User: The target is Group-specific protein: MLKVQIDETEFQRLCRDRIADLVKEVEAELVFWDSAELKKRTCMSWNTIQELFFFDPRFPKRKIGSKWYFPARETRRFLEQWLIEQPML
The starting antibody Fv is: VH: QVQLVQSGAEVKKPGSSVKVSCKASGYTFTSYLISWVRQAPGQGLEYLGYILPGDDMINYNEKFKGRVTITADKSTSTAYMELSSLRSEDTAVYYCARFLEERGAVTGLDVWGQGTMVTVSS VL: DVVMTQSPLSLPVTLGQPASISCRSSQSLLYFNIDNALNWFQQRPGQSPRRLIYKVSDRDSGVPDRFSGSGSGTDFTLKISRVEAEDVGVYYCMQQRHLPFTFGQGTKLEIK

Structure prediction before any mutation:
């Protein structure tokens, strides 16, 4: 059972480290994401993705054969910008 | 040449179901969304939902939630729309239409089927 | 749902004269600062709808250049510079920014 008490400085460091790990994982392992990877990386269902950004003209998507593929670097860049644009609630 | 050919007209009783087919030809069936739109006599257009064949990417208009089912069969290049618990208000021409979605382009409903008249009466 | 309101609903026009159809959405159709989620369709009598304009202002293949689209955000316009007999029919705008996608009520263009 993990009980975490983190000061703000330590929390920021943990967040930066996690982000660095995720970037390295994507750069090292995947050039494209499939739909399963997109859902995993965004923590969103397909219905949510369709409602929020699938049809956004900036969203880089490619249909190859019968499947959608999403270029990993371009998709990450789009999602970061898209998130900034969302209302703070 | 790109074509969407729909099944023929149907007359149904209230409470029953109808399944309209839409056979695609002249393009790669799995590369485009297939949308369903209806038009009651003398009325405007109403969007029902869409499917991307071969993926689990399906969306339904909440107005029809629980009554509409959209499916596709890749082996026959055919999409289907089934509407259950039919009411007289569901009397309409039902269209399938192709939805082109490519990187950086939002291009909807570029090719339409000929329409399928569904009449719901007792 | 996003409501698309067209004006006028009935549009009698003399041959050779211009026509203009307004379409207003109840919510912005922008993706951030990009307008490309508004399409126009023509439905001739007894036919399926046909796409005329996509991405607000891009004409579909085979659409005469007398048709033009413009607008941004919530206000959009379809213009026909010189109406011809073949232009008779009902014109619909459609938004594809918000699910479910929605159409305007239609504008019936007639030759008077």
């Amino acid at each position: 059972m993990l009980k975490v008490q983190i000061d703000e400085t330590e929390f920021q460091r943990l967040c930066r480290d996690r982000i660095a790990d995720l970037v390295k994982e994507v750069e090292a392992e995947l050039v494209f994401w499939d739909s399963a990877e997109l859902k995993k990386r965004t923590c969103m269902s397909w219905n949510t993705i369709q409602e929020l950004f699938f049809f956004d003209p900036r969203f880089p998507k490619r249909k190859i054969g019968s499947k959608w593929y999403f270029p990993a670097r371009e998709t990450r860049r789009f999602l970061e910008q898209w998130l900034i644009e969302q209302p703070m609630l | 040449q790109v074509q969407l050919v729909q099944s023929g007209a149907e007359v149904k009783k209230p409470g029953s179901s109808v399944k309209v087919s839409c056979k695609a030809s002249g393009y790669t069936f799995t590369s485009y969304l297939i949308s369903w739109v209806r038009q009651a006599p003398g009325q405007g257009l109403e969007y029902l939902g869409y499917i991307l064949p071969g993926d689990d990417m399906i969306n339904y208009n909440e107005k029809f939630k629980g009554r509409v089912t959209i499916t596709a069969d890749k082996s026959t290049s055919t999409a289907y729309m089934e509407l259950s618990s039919l009411r007289s208000e569901d009397t309409a021409v039902y269209y399938c239409a192709r939805f082109l979605e490519e990187r950086g382009a939002v291009t909807g409903l570029d090719v339409w089927g000929q329409g399928t008249m569904v009449t719901v009466s007792s | 749902d996003v409501v698309m309101t067209q004006s006028p609903l009935s549009l009698p026009v003399t041959l050779g004269q211009p026509a203009s159809i307004s379409c207003r959405s109840s919510q912005s159709l922008l993706y951030f600062n990009i307008d490309n989620a508004l399409n126009w369709f023509q439905q001739r009598p007894g036919q399926s709808p046909r796409r005329l304009i996509y991405k607000v202002s891009d004409r579909d293949s085979g659409v005469p250049d007398r048709f033009s689209g413009s607008g941004s955000g919530t206000d959009f316009t379809l213009k026909i510079s010189r109406v011809e007999a073949e232009d008779v029919g009902v014109y619909y705008c459609m938004q594809q920014r918000h699910l479910p996608f929605t159409f305007g009520q239609g504008t019936k263009l007639e030759i008077k």

Where does it sit on the target?

Advisor: The modelled site centres on the target's F54 to R58 loop, with helical W46, Q50, E51 and E85 and strand residues K63 and W68 nearby. All structures and outcomes here are computed, and none has been checked by experiment. Binder residues carry VH or VL and are numbered sequentially along each chain; unprefixed residues are the target's.

User: What does VH L52D + VH V106F do?

Advisor: VH L52 in CDR-H2 rests against K63 and W68, while VH V106 in CDR-H3 grazes F55. Predicted affinity rises, and this variant becomes the parent sequence. VH D52 forms a salt bridge with K63 and a hydrogen bond to W68, and VH F106 nestles among F54, F55, K61 and W68. Charge pairing and fuller aromatic packing may both help, though their shares cannot be separated.

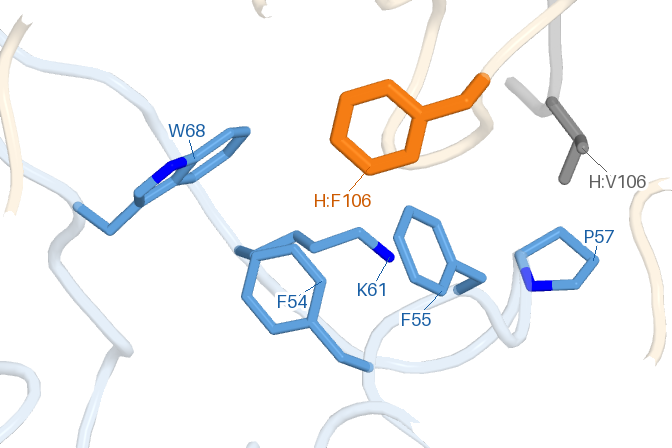
VH V106F, with the old side chain gray, the new one orange, and target F54, F55, K61 and W68 blue. Each close-up shows one of several predicted models, with close polar atoms joined by dashes; a bond that most other predictions lack is treated as absent in the text.

User: How about VH D52Q + VH M57T?

Advisor: VH D52 bonds to K63 and W68, and VH M57 lies against W46, Q50 and F54. Predicted affinity falls sharply, with no reliable placement of the antibody. Neutral glutamine cannot keep the salt bridge, a plausible cost, but the threonine could also contribute.

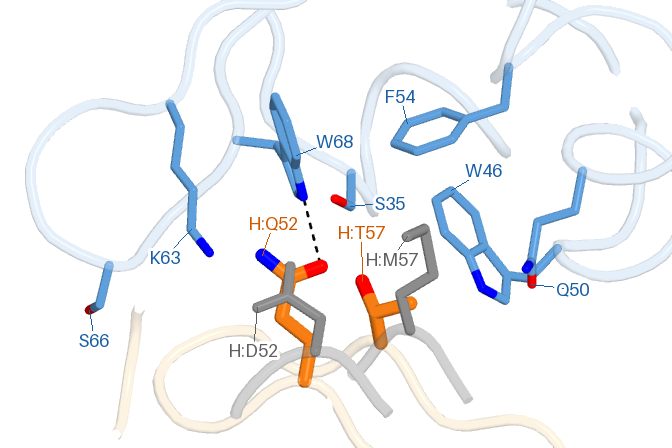
VH D52Q + VH M57T with target W46, Q50, F54, K63 and W68.

User: And VH L33V + VH F106R?

Advisor: VH L33 has no consistent contact in the parent sequence, whereas VH F106 meets F54, F55, K61 and W68. There is a large fall in predicted affinity, and the binding geometry is uncertain. Arginine probably suits this aromatic patch poorly, especially beside positive K61, although neither mutation is tested alone.

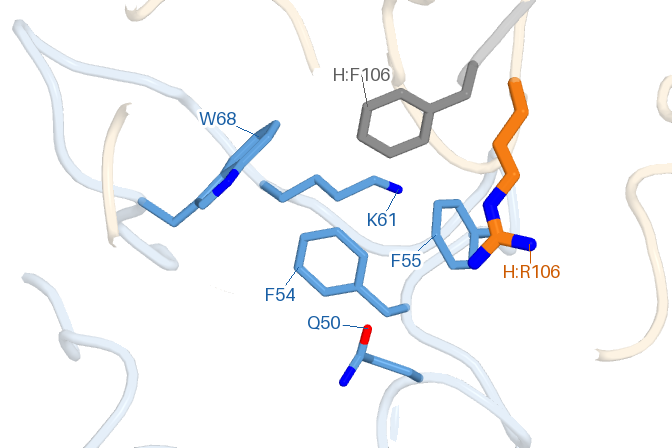
VH F106R, overlaid on the parent's pose, with target F54, F55, K61 and W68.

User: What happens with VH D55Y + VL Y31I?

Advisor: VH D55 touches K67 and W68 and hydrogen-bonds to the W68 backbone. VL Y31 in CDR-L1 covers F55, D56 and P57. Predicted affinity falls steeply, leaving no trustworthy contacts to read. Losing a polar anchor, a flat ring against the loop, or both could be responsible.

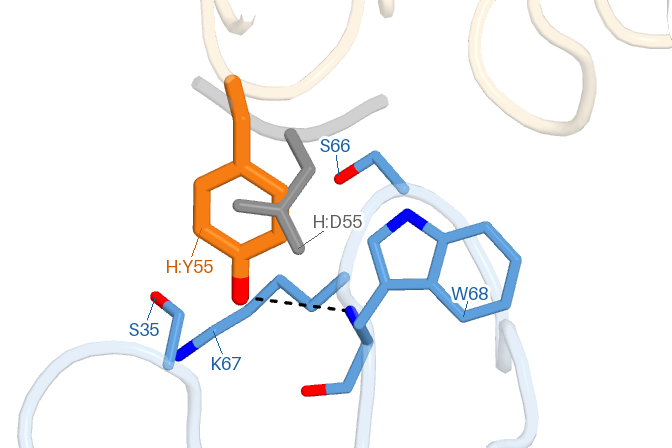
VH D55Y with target S66, K67 and W68.

User: What about VH S31D + VH D55L?

Advisor: VH S31 only brushes K63 and G65, while VH D55 holds the W68 backbone. Here predicted affinity falls. VH D31 remains peripheral, and VH L55 touches W68 without the hydrogen bond, which a leucine side chain cannot make. That loss seems the likelier cause.

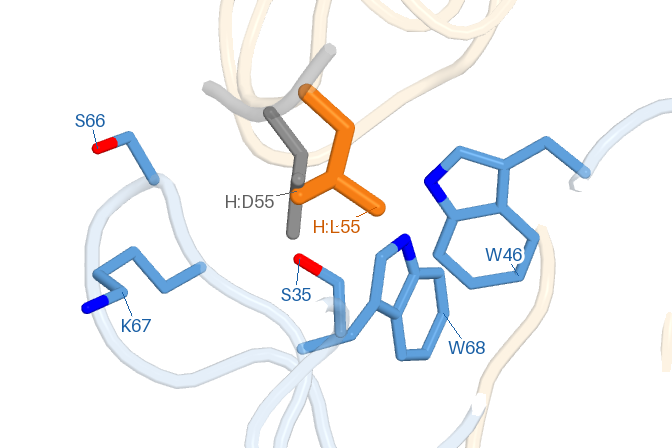
VH D55L with target S66, K67 and W68.

User: How does VL L99D fare?

Advisor: VL L99 in CDR-L3 leans on Q50 and E51. The mutation makes predicted affinity fall. VL D99 touches N47 and makes a backbone hydrogen bond with E51, but the antibody shifts and VH T30 loses its bond to K63. A negative charge near E51 may disturb a fit that leucine supports.

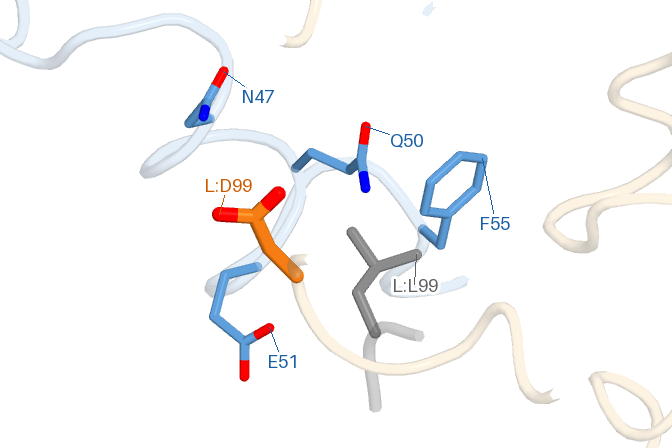
VL L99D with target N47, Q50, E51 and F55.

User: What does VL F32S do?

Advisor: VL F32 rests on E85. Predicted affinity stays about level, and the parent sequence is retained. Serine scarcely reaches R58 and E85, suggesting that the ring's contact adds little.

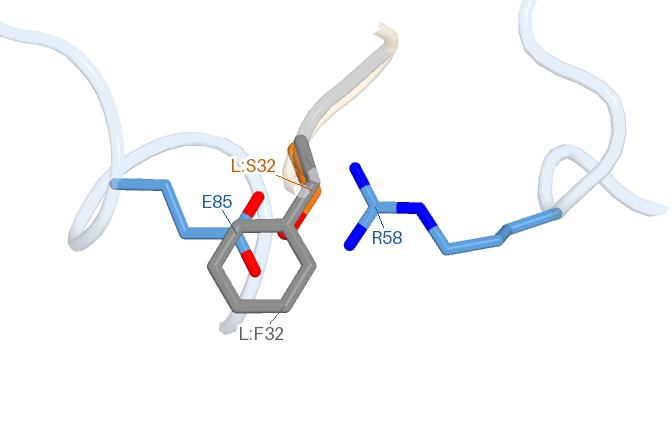
VL F32S with target R58 and E85.

User: And VL F32Q?

Advisor: This replaces the same ring beside E85. Predicted affinity hardly moves, so the mutation is not kept. Glutamine preserves the E85 contact, and this position appears to accept polar and aromatic side chains alike.

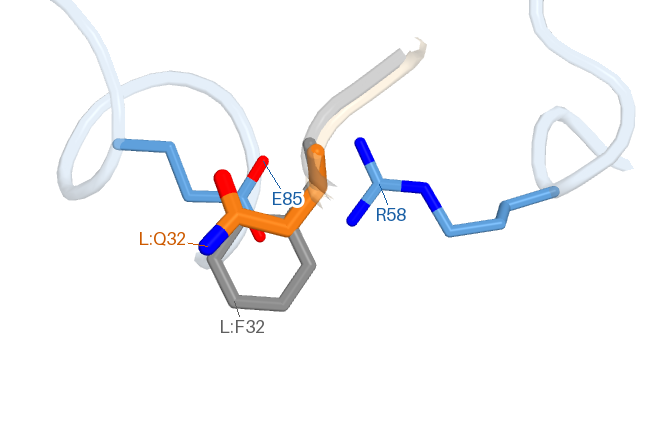
VL F32Q with target R58 and E85.

User: What about VL R97F?

Advisor: VL R97 makes no lasting contact with the target. With phenylalanine, predicted affinity falls. The new ring settles on F55, D56 and P57, while VL Y31 loses those same contacts and meets R58 instead. The mutation seems to displace a useful neighbour from surface that is already covered.

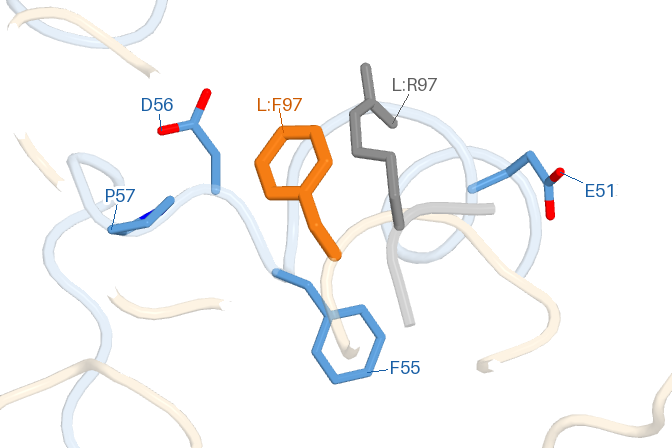
VL R97F with target F55, D56 and P57.

User: How does VH G104M compare?

Advisor: VH G104 makes a backbone hydrogen bond to K61. Predicted affinity is essentially unchanged, and glycine stays. Methionine only skims P57, the K61 bond disappears, and VH F106 loses contact with W68, so the loop apparently tolerates some rearrangement.

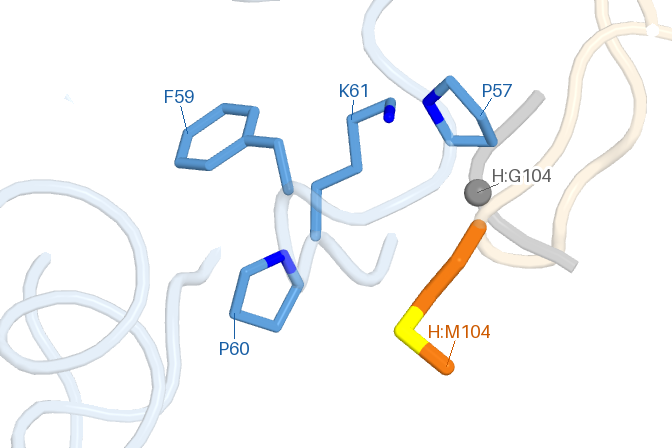
VH G104M with target P57, F59, P60 and K61.

User: What happens with VH G54D + VL F32S?

Advisor: VH G54 lies at the fringe of K63, S66 and K67, and VL F32 touches E85. Predicted affinity falls a long way, and no dependable pose emerges. Since VL F32S alone is neutral, VH G54D is the probable cause. Despite the nearby lysines, aspartate may crowd this spot or strain a backbone shape that glycine allows.

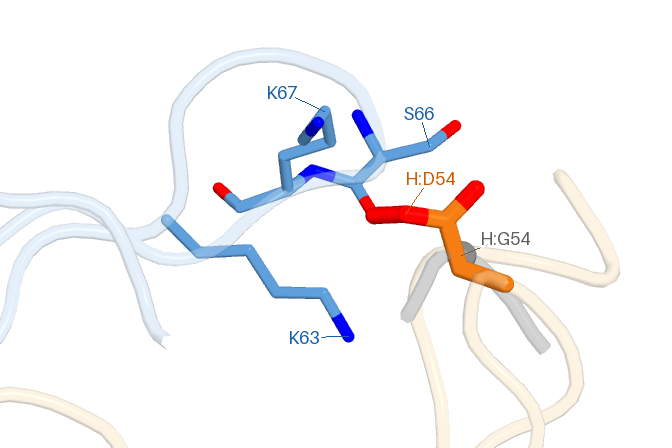
VH G54D with target K63, S66 and K67.

User: And VH M57N + VL F32G?

Advisor: VH M57 contacts W46, Q50 and F54, and VL F32 contacts E85. Predicted affinity rises, and both mutations enter the parent sequence. VH N57 touches just W46, and VL G32 is almost clear of the target. Elsewhere, VH L33 regains contact with F55 while VH D55 loses its hold on W68. Smaller residues may let the antibody settle differently, but the contacts give no clear explanation, and neither mutation is isolated.

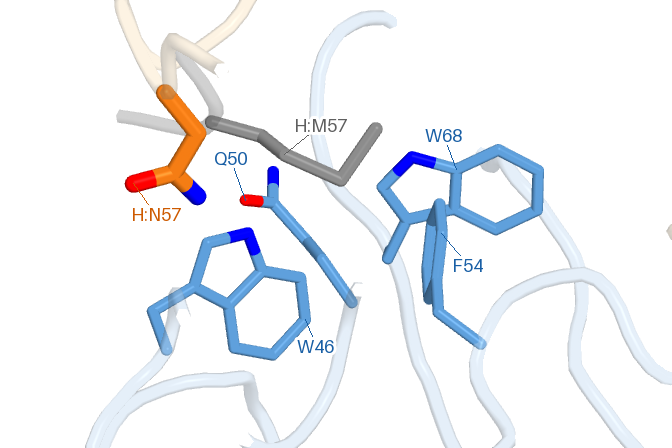
VH M57N with target W46, Q50, F54 and W68.

User: What does VH G104F do?

Advisor: VH G104 still bonds to K61 through its backbone. Predicted affinity falls heavily. Phenylalanine keeps that bond and adds packing against K61, so the contacts do not account for the result. Methionine is tolerated in the earlier parent, which hints at a problem with the rigid ring or the changed background.

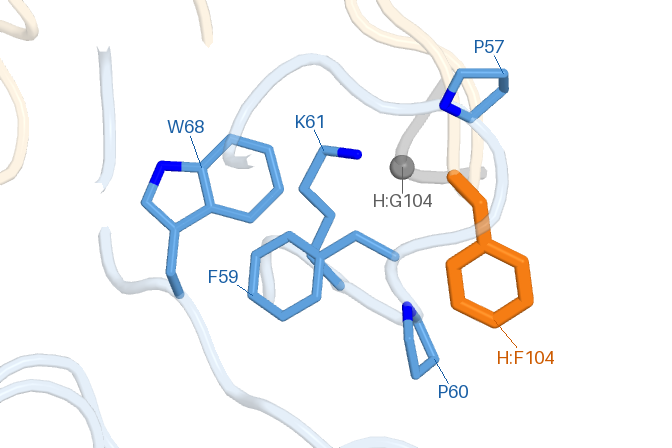
VH G104F with target P57, P60, K61 and W68.

User: How about VH E101F?

Advisor: VH E101 in CDR-H3 lies against W68. This variant brings a rise in predicted affinity and becomes the parent sequence. VH F101 contacts both K61 and W68, although VH G104 loses its bond to K61. A ring probably matches the tryptophan and the lysine's hydrocarbon stem better than glutamate does.

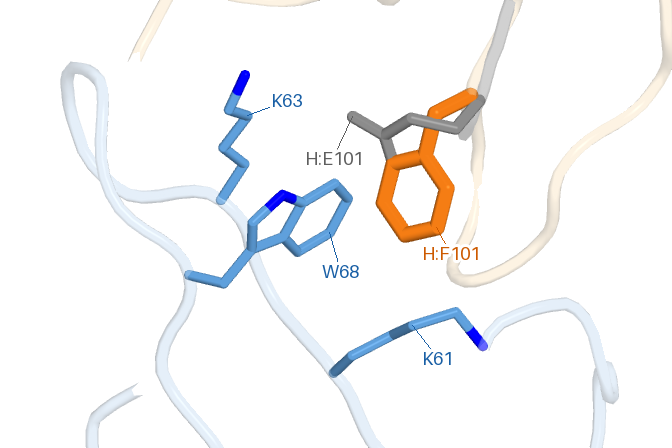
VH E101F with target K61, K63 and W68.

User: And VL Y31H?

Advisor: VL Y31 spans F55, D56 and P57. Predicted affinity holds about steady, and tyrosine is retained. Histidine gives up F55 but still covers D56 and P57 and adds a hydrogen bond to D56, plausibly an even trade.

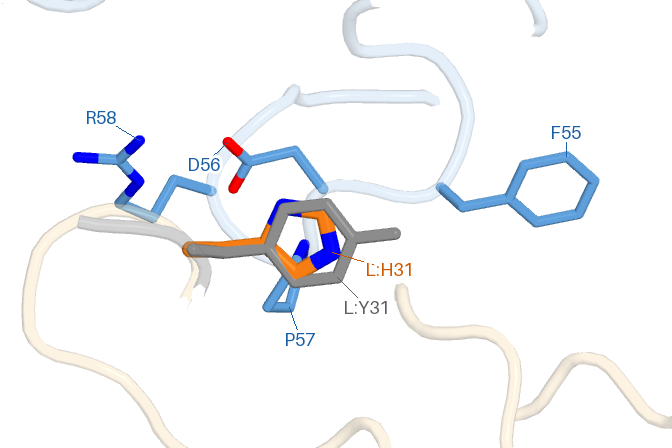
VL Y31H with target F55, D56, P57 and R58.

User: What about VH D55T + VL F101W?

Advisor: VH D55 now only grazes S66 and W68, while VL F101 in CDR-L3 presses on F55. Predicted affinity falls sharply, and the antibody cannot be placed with confidence. Tryptophan may be too large beside F55, or branched threonine may distort CDR-H2; the pair leaves this open.

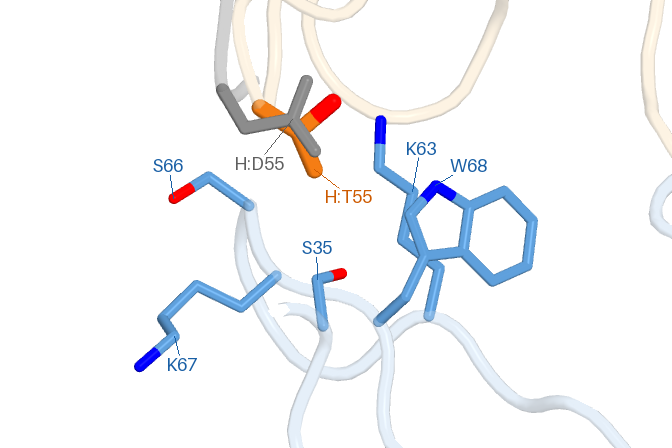
VH D55T, overlaid on the parent's pose, with target S66, K67 and W68.

User: What does VH S31D do alone?

Advisor: VH S31 makes only glancing contact with K63. Predicted affinity is much the same, so serine stays. Aspartate remains at the margin of K63 and G65, forming no salt bridge. This points to VH D55L as the cost in their earlier pairing, though the parent differs.

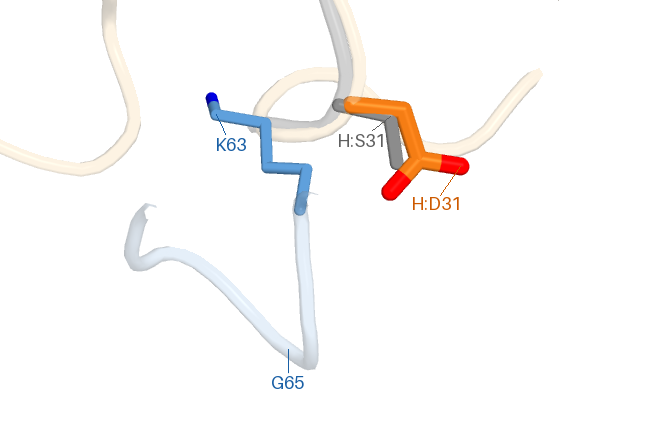
VH S31D with target K63 and G65.

User: How does VH G54S + VL G32S fare?

Advisor: VH G54 is just within reach of K63 and S66, as VL G32 is of R58 and E85. Predicted affinity falls. Yet VH S54 hydrogen-bonds to K63 and the S66 backbone, and VL S32 to E85, so the contacts do not explain it. Serine is tolerated earlier at VL 32, which suggests a preference for glycine at VH 54.

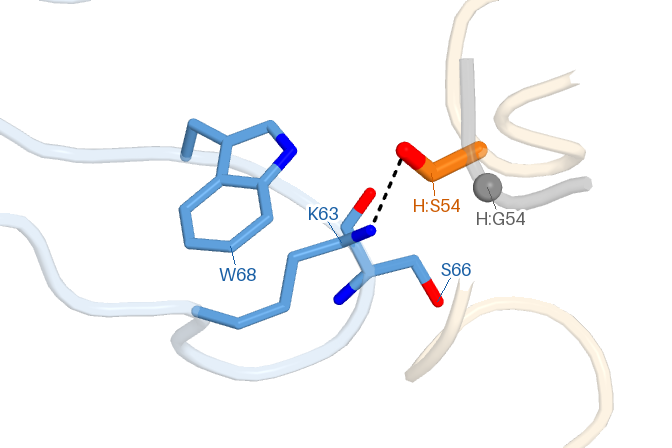
VH G54S with target K63, S66 and W68.

User: Which design comes out best overall?

Advisor: It carries VH L52D + VH M57N + VH E101F + VH V106F + VL F32G. Its predicted affinity is far above the starting design's, with moderate confidence in the modelled interface.

Its sequence is: VH: QVQLVQSGAEVKKPGSSVKVSCKASGYTFTSYLISWVRQAPGQGLEYLGYIDPGDDNINYNEKFKGRVTITADKSTSTAYMELSSLRSEDTAVYYCARFLFERGAFTGLDVWGQGTMVTVSS VL: DVVMTQSPLSLPVTLGQPASISCRSSQSLLYGNIDNALNWFQQRPGQSPRRLIYKVSDRDSGVPDRFSGSGSGTDFTLKISRVEAEDVGVYYCMQQRHLPFTFGQGTKLEIK

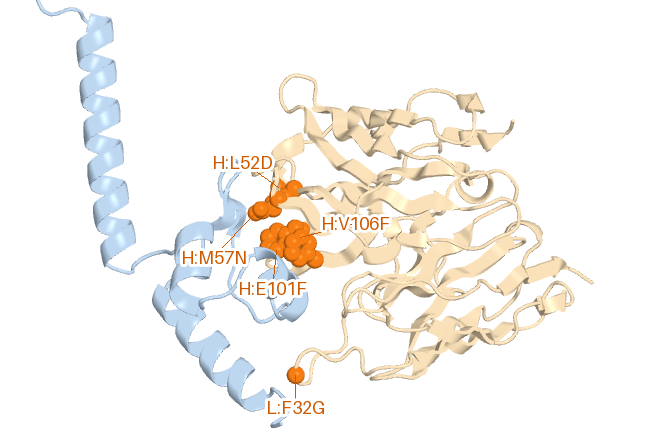
The whole final complex, target pale blue and binder pale orange, with side chains that differ from the start as orange spheres.

User: What does this target want from a binder?

Advisor: The predictions favor aromatic rings on the patch formed by F54, F55, K61 and W68. VH F106 spans it, VH F101 covers K61 and W68, and VH L33, VH Y50, VH F99 and VL F101 surround F55. Polar partners complete the site: VH D52 pairs with K63 and W68, the VH T30 backbone with K63, and VH Y50 with Q50.

They also favor a ring, tyrosine or histidine, at VL 31 against D56 and P57, and leucine over aspartate at VL 99 near E51. Asparagine is accommodated at VH 57, while VH 31 and VL 32 appear permissive.

On this evidence, avoid phenylalanine at VH 104 or VL 97. Paired mutations suggest, less firmly, keeping VH G54 and VH D55 and avoiding arginine at VH 106 or tryptophan at VL 101. Extra contacts alone do not ensure higher predicted affinity.